Mutating a minibinder against a ubiquinone biosynthesis O-methyltransferase

The target was a ubiquinone biosynthesis O-methyltransferase from the PVC group of bacteria, or possibly one domain of it.

Target sequence: MSQNVPQREHFQQAYDGRAPWDIGKPQPVFVEAAEQVTGRLLDVGCGTGENSLFFAARGHPTTGIDFLEHPIAEANRKARERGLPATFMVMDALRLDELGEDFDSAIDCGLFHVFSDPDRARYVDALESVVKPGGRLFLMCFSDLEPPGDGPRRITRDEIHAAFATDWHVESIRQVRFETRRDPQQSPFSEGGPFAWFSVICRTGSSPGGTIADVKG

Starting binder sequence: MSEEQRDEREKILEEMEEIAEELAEVEEILAEMARNGDDGEDQEEYSRDARELSIELDRLWMILFYL

A model of the two together, with the target as the first chain:
Amino acid sequence: MSQNVPQREHFQQAYDGRAPWDIGKPQPVFVEAAEQVTGRLLDVGCGTGENSLFFAARGHPTTGIDFLEHPIAEANRKARERGLPATFMVMDALRLDELGEDFDSAIDCGLFHVFSDPDRARYVDALESVVKPGGRLFLMCFSDLEPPGDGPRRITRDEIHAAFATDWHVESIRQVRFETRRDPQQSPFSEGGPFAWFSVICRTGSSPGGTIADVKG
Amino acid sequence: MSEEQRDEREKILEEMEEIAEELAEVEEILAEMARNGDDGEDQEEYSRDARELSIELDRLWMILFYL
Repeated sequence: MSQNVPQREHFQQAYDGRAPWDIGKPQPVFVEAAEQVTGRLLDVGCGTGENSLFFAARGHPTTGIDFLEHPIAEANRKARERGLPATFMVMDALRLDELGEDFDSAIDCGLFHVFSDPDRARYVDALESVVKPGGRLFLMCFSDLEPPGDGPRRITRDEIHAAFATDWHVESIRQVRFETRRDPQQSPFSEGGPFAWFSVICRTGSSPGGTIADVKG
Repeated sequence: MSEEQRDEREKILEEMEEIAEELAEVEEILAEMARNGDDGEDQEEYSRDARELSIELDRLWMILFYL
């Protein structure tokens, strides 16, 4: 075991009273897209689980993963309290192939924009390994419509198209906002919430080599 | 803004600075490894550490925004 990132109490404190964006409900864009979500759902970067729990309550078999332990503990607490059978586990999103199952739909709310360019490519490959052909990814990330600055990396429409150019088809990219608590005193982002892209991205019918026989060379 | 909110903001800013410094150190190590062609288990461990620090920083930044 190499030297891991030291345990930090600041993340514990940040989640003890609930994060400001955890408004006790899913982001509205996922509720609006709910009719497009089918089958078994993977929530990648699930945080404290509100999006996952919404879909679990609609009857989707749901798995949520997050790199950070404290959000997962909170997600499990909420699932127990609500009587919902969502599965939450600590996992690096670059290792999704280790889940040993595949999914009809996936959602990503705020994770994609965190990755470096090399890790972004690995992440998209990992998603491909677990999203079935014809399945969809519903992706919400920070938009380049927000001015450059500190905070989350701003993503362009071109970056989304480039990241999903092979083995995926970008069906739509919409300008939306992250819903947040209203506190105008401390907002460094655009009024009404940070600008975001909401993208619907379909896994094409061909699969990578080693998982399905239909490989094109 | 209450005195309690100001104290919490200052604590979060201090923690973010610590994370940013640690991330910069890990990224410098990774850059040196890249220049030397080092891509073994140690490189993967540092790469994983950088991902975790980046996620931590992103989430604290968002929390700070809404205090």

None of these binders was made or assayed, so all structures and effects on binding are predictions.

The first step combined Glu52Pro and Glu56Met in the binder's second helix, and predicted affinity fell. Glu52 had rested against the target's Phe67 and Glu56 against its Phe11, but the variant could not be placed on the target with confidence. Proline lacks the backbone hydrogen that a helix needs, making it a likely culprit, although the methionine may also have contributed. The starting design was kept.

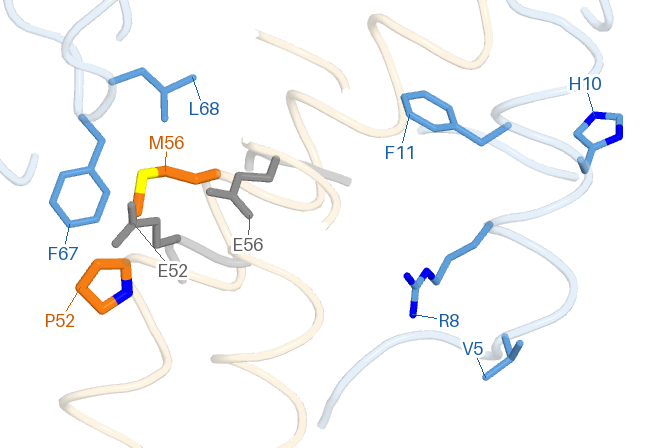
Glu52Pro and Glu56Met near the target's Phe11, Phe67 and Leu68, with old side chains in gray, new ones in orange and target residues in blue. In every panel, a dashed line is a polar contact in that particular model; the text goes by what most predictions agree on, which may be fewer bonds.

Trp61Tyr, farther along that helix, also lowered predicted affinity and was discarded. The tryptophan had lain across the target's loop residues Asp150, Gly151, Pro152 and Phe189, whereas the tyrosine variant had no reliable binding mode. A single ring may be too small to cover that surface.

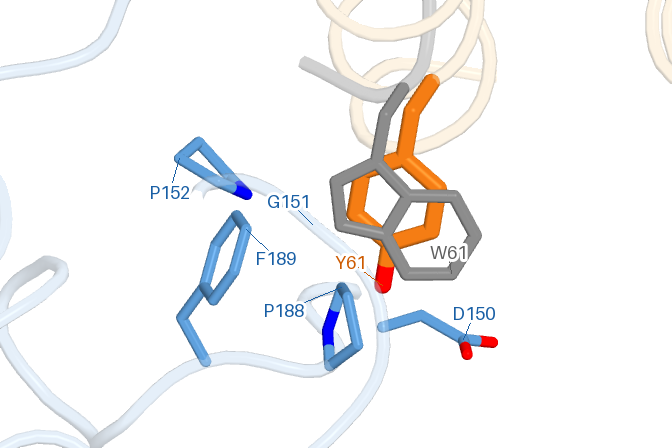
Trp61Tyr beside the target's Asp150, Gly151, Pro152 and Phe189.

Next came Tyr66Ser and Leu67Tyr at the binder's C-terminal end, a pair predicted to be damaging. Tyr66 had contacted the target's Thr180, while Leu67, just beyond the helix, only grazed its Asp183. The variant's placement was uncertain, and the loss could not be assigned to either mutation. Both were dropped.

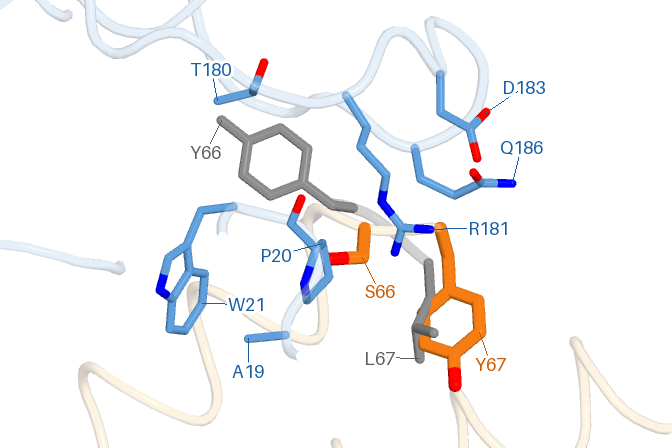
Tyr66Ser and Leu67Tyr, laid onto the earlier design's pose, near the target's Trp21, Thr180 and Asp183.

With Glu52Lys and Phe65Leu, both in the second helix, predicted affinity rose. Lys52 kept the contact with the target's Phe67 and reached its Leu68, which the binder's Glu56 now touched as well. Leu65 met the target's Pro188 and Phe189 just as phenylalanine had. Lysine's longer hydrocarbon stem may suit the nonpolar patch, but neither mutation was tried alone. This became the best design so far.

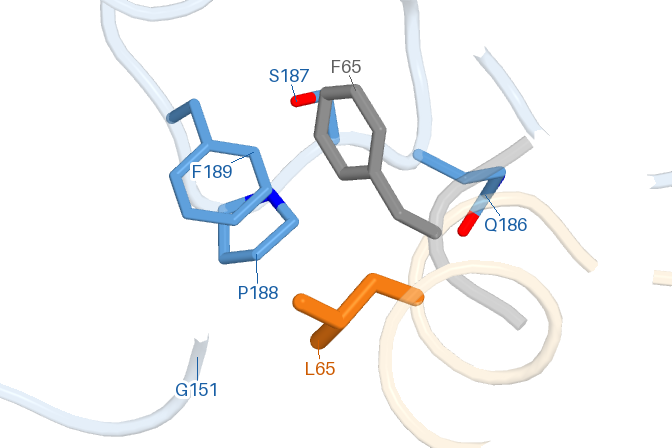
Phe65Leu next to the target's Pro188 and Phe189.

Arg59Met, on the same helix, was predicted to be tolerated, with no clear gain. Arginine had formed a salt bridge with the target's Asp66 and leaned on its Phe11, Tyr15 and Leu68. Methionine retained only Leu68, and the binder's Ile55 and Trp61 lost some packing too. The salt bridge thus seemed dispensable, perhaps because burying charged groups costs about as much as pairing them repays. Arg59 stayed for the next step.

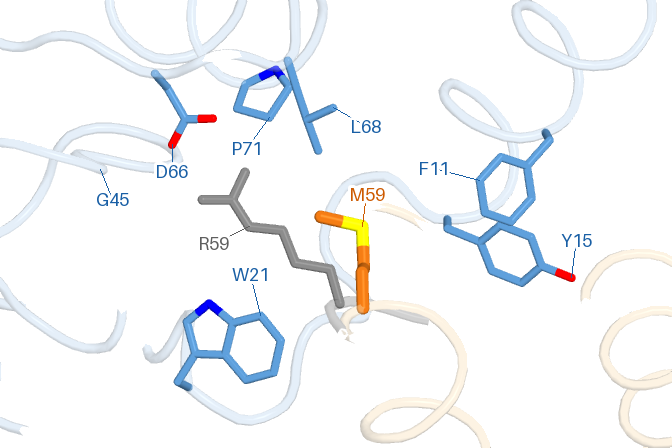
Arg59Met among the target's Phe11, Tyr15, Asp66 and Leu68.

When Glu56Leu was paired with Leu65Tyr in the second helix, predicted affinity fell sharply. Glu56 had sat against the target's Phe11 and Leu68, and Leu65 against its Pro188 and Phe189, but no trustworthy complex emerged for the variant. Removing the acid or adding a bulky, hydroxyl-bearing ring could have been responsible. Neither mutation was kept.

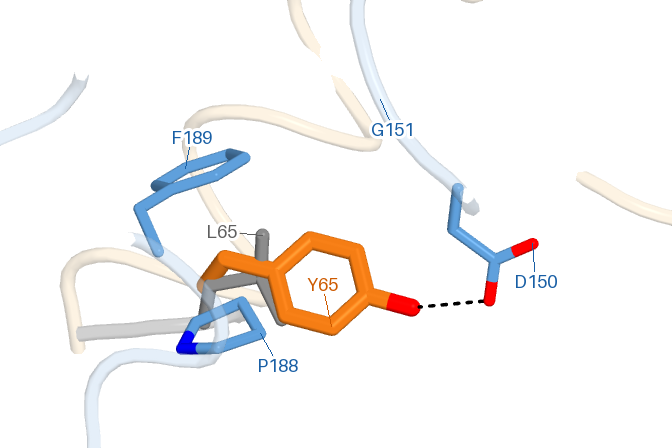
Leu65Tyr near the target's Pro188 and Phe189.

Arg59His returned to position 59, and predicted affinity was higher. Histidine held on to the target's Tyr15 and Leu68 without the salt bridge to its Asp66, while the binder's Glu22 lost touch with the target's Pro6. These contacts alone did not explain the gain. A compact ring able to form hydrogen bonds may fit this partly polar site better than either arginine or methionine. His59 joined the best design so far.

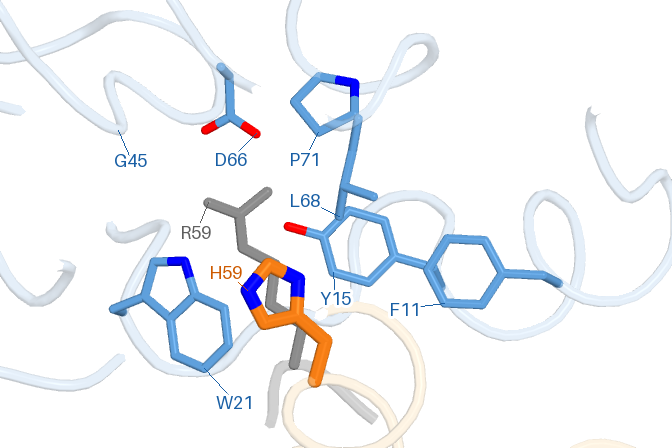
Arg59His among the target's Phe11, Tyr15, Asp66 and Leu68.

Lys11Arg and Glu15Met, in the binder's first helix, were together predicted to be advantageous. Lys11 had made no lasting contact, and arginine only brushed the target's Gln13 and Ala14. Met15 lay against the target's His10 and Phe11, as the glutamate had. An uncharged, flexible side chain plausibly suits those rings better, though the separate contributions were unknown. Both mutations were carried forward.

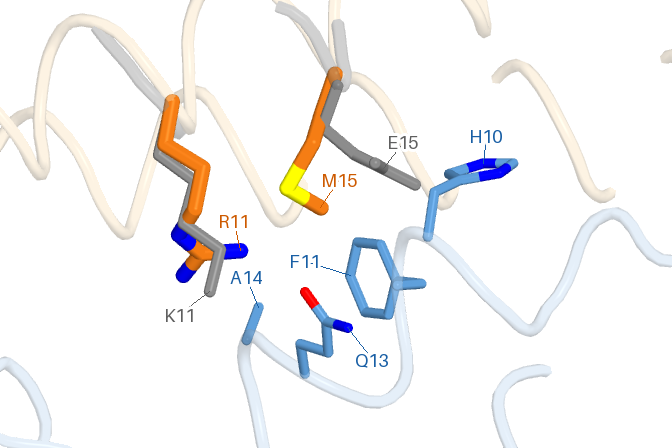
Lys11Arg and Glu15Met near the target's His10, Phe11, Gln13 and Ala14, with the old binder laid onto the new pose.

Glu56Lys reversed a charge in the second helix, and predicted affinity was much lower. The side chain left the target's Phe11 and Leu68 for its Tyr15, and the whole binder shifted. Its Met15, His59 and Ile63 lost contact with the target's His10, Phe11 and Trp21, respectively. Repulsion from the target's nearby Arg8 may have contributed. A preference for an acid here would also fit the methionine and leucine variants, although those carried second mutations. Glu56 was retained.

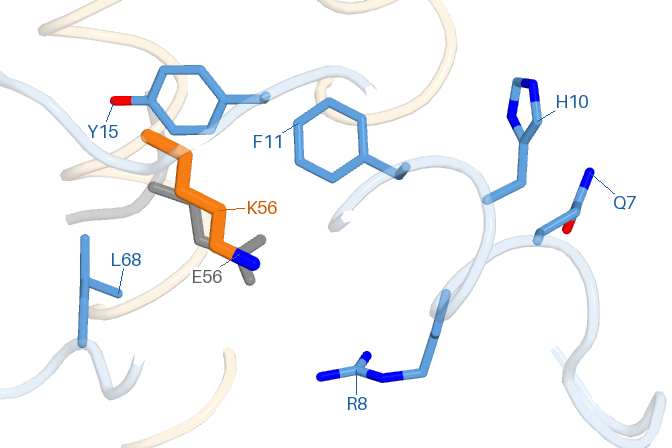
Glu56Lys near the target's Arg8, Phe11, Tyr15 and Leu68.

At the neighboring binder position, Ile55Met was predicted to be damaging. Isoleucine had nestled among the target's Phe67, Leu68 and Leu111, whereas methionine touched its Phe67 and Phe115. The binder moved, gaining contacts that included a salt bridge from its Glu8 to the target's Arg18, but its Asp58 lost the target's His113 and Val114. The branched isoleucine probably seated the helix more precisely, and it was kept.

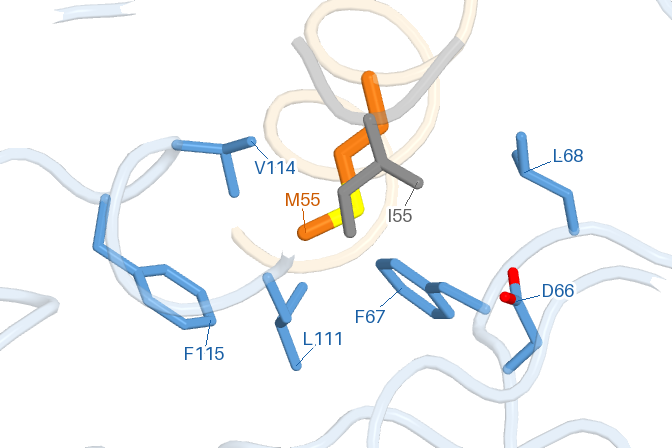
Ile55Met among the target's Phe67, Leu68, Leu111 and Phe115.

The following step, Glu25Ile in the first helix with Asp58Gln in the second, left predicted affinity about the same. Position 25 made no consistent contact in either form. Gln58 preserved the aspartate's hydrogen bond to the target's His113 and its contact with Val114, and added a hydrogen bond to the backbone of the target's Gly110. An extra hydrogen bond may bring little when it merely replaces one with water. The pair was not adopted.

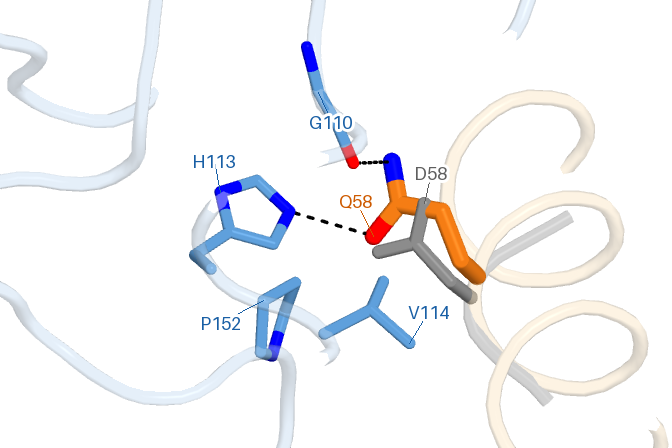
Asp58Gln beside the target's Gly110, His113 and Val114.

Tyr66Gln, at the end of the second helix, was predicted to be tolerated. In the best design so far, tyrosine touched the target's Trp21, Ile23, Thr180 and Arg181 and hydrogen-bonded to the backbone of its Glu179. Glutamine kept only Ile23. The contacts did not explain why this cost so little, but the ring appeared not to be essential. With no gain on offer, Tyr66 remained.

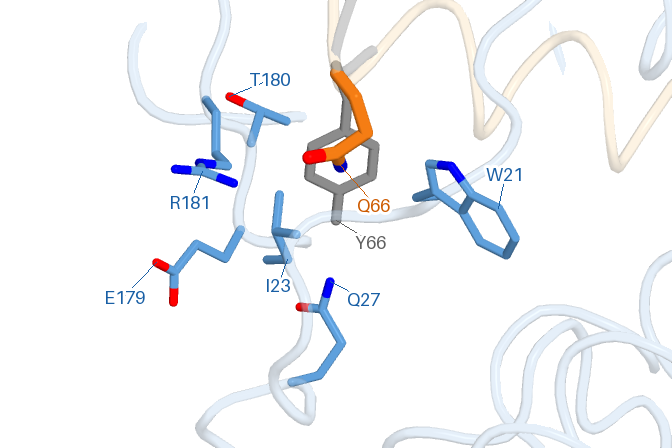
Tyr66Gln near the target's Trp21, Ile23, Glu179, Thr180 and Arg181.

Shortening an acid in the first helix with Glu22Asp made little difference to predicted affinity. Glutamate had no stable partner, and aspartate only skimmed the target's His10. Elsewhere, a few contacts formed and others broke. The position probably lay too far toward the rim to matter much, and the mutation was set aside.

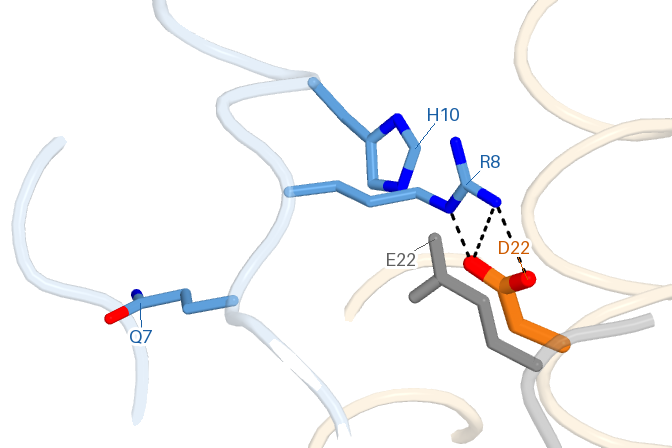
Glu22Asp near the target's Gln7, Arg8 and His10.

With Ala20Lys, also in the first helix, predicted affinity rose. Alanine had made no regular contact, but lysine reached the target's Asp150 and formed a salt bridge. That new charge pair likely accounted for the gain, even though the binder's His59 lost a contact with the target's Phe11. Lys20 entered the best design so far.

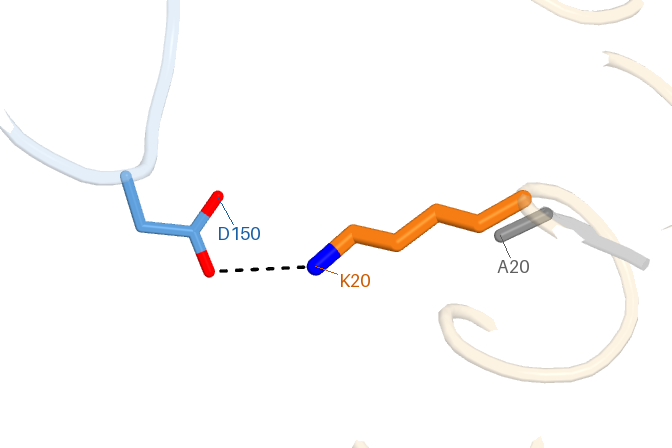
Ala20Lys and the target's Asp150.

Ile63Ala trimmed a side chain in the second helix, and predicted affinity was essentially unchanged. Alanine still touched the target's Trp21, as isoleucine had, while the binder's Leu65 and Tyr66 rearranged their contacts with the target's Thr180 and Arg181. A methyl group was apparently enough here, but offered no advantage, so Ile63 stayed.

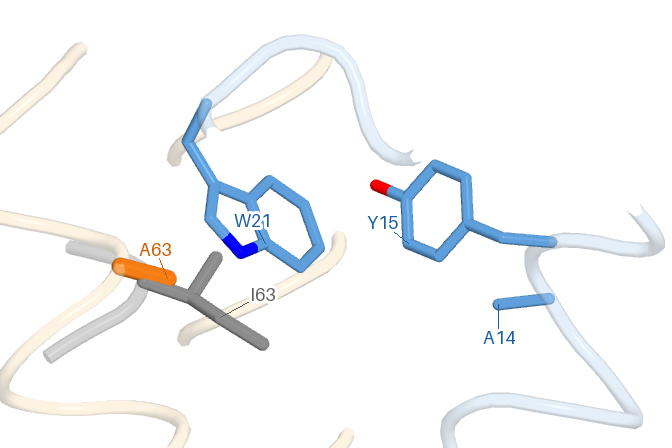
Ile63Ala near the target's Ala14, Tyr15 and Trp21.

The best design overall carried Lys11Arg, Glu15Met, Ala20Lys, Glu52Lys, Arg59His and Phe65Leu. Its predicted affinity was far higher than that of the starting design, and its interface was modelled with confidence.

Final binder sequence: MSEEQRDERERILEMMEEIKEELAEVEEILAEMARNGDDGEDQEEYSRDARKLSIELDHLWMILLYL

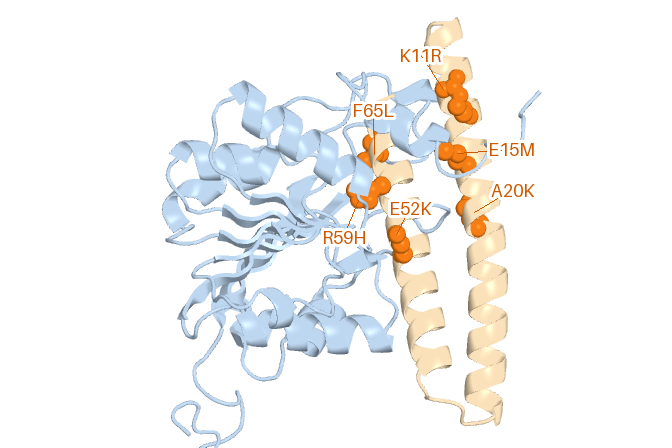
The final complex, with the target in pale blue, the binder in pale orange and side chains that differ from the start as orange spheres.

For this target, the predictions favored an interface carried mainly by the binder's second helix. They called for branched Ile55 against the target's Phe67, Leu68 and Leu111, acidic Glu56 beside its Phe11 and Leu68, and broad Trp61 across its Asp150, Gly151, Pro152 and Phe189. Compact, polar His59 was preferred, and in the final model it hydrogen-bonded to the target's Tyr15 and Asp66. Around this core, the predictions favored a positive Lys20 facing the target's Asp150, and the pairs Lys52 with Leu65 and Arg11 with Met15. The binder's Glu44 formed a salt bridge with the target's Arg122, as did its Arg51 with the target's Asp92 and Asp119, but neither position was varied.

Binder positions 22, 25, 58, 63 and 66 accepted certain substitutions without predicted benefit. The predictions argued against lysine at 56 above all, and also against methionine at 55 and the smaller tyrosine ring at 61. Proline at 52, methionine or leucine at 56, tyrosine at 65 or 67 and serine at 66 were suspect too, though each was seen only alongside another mutation.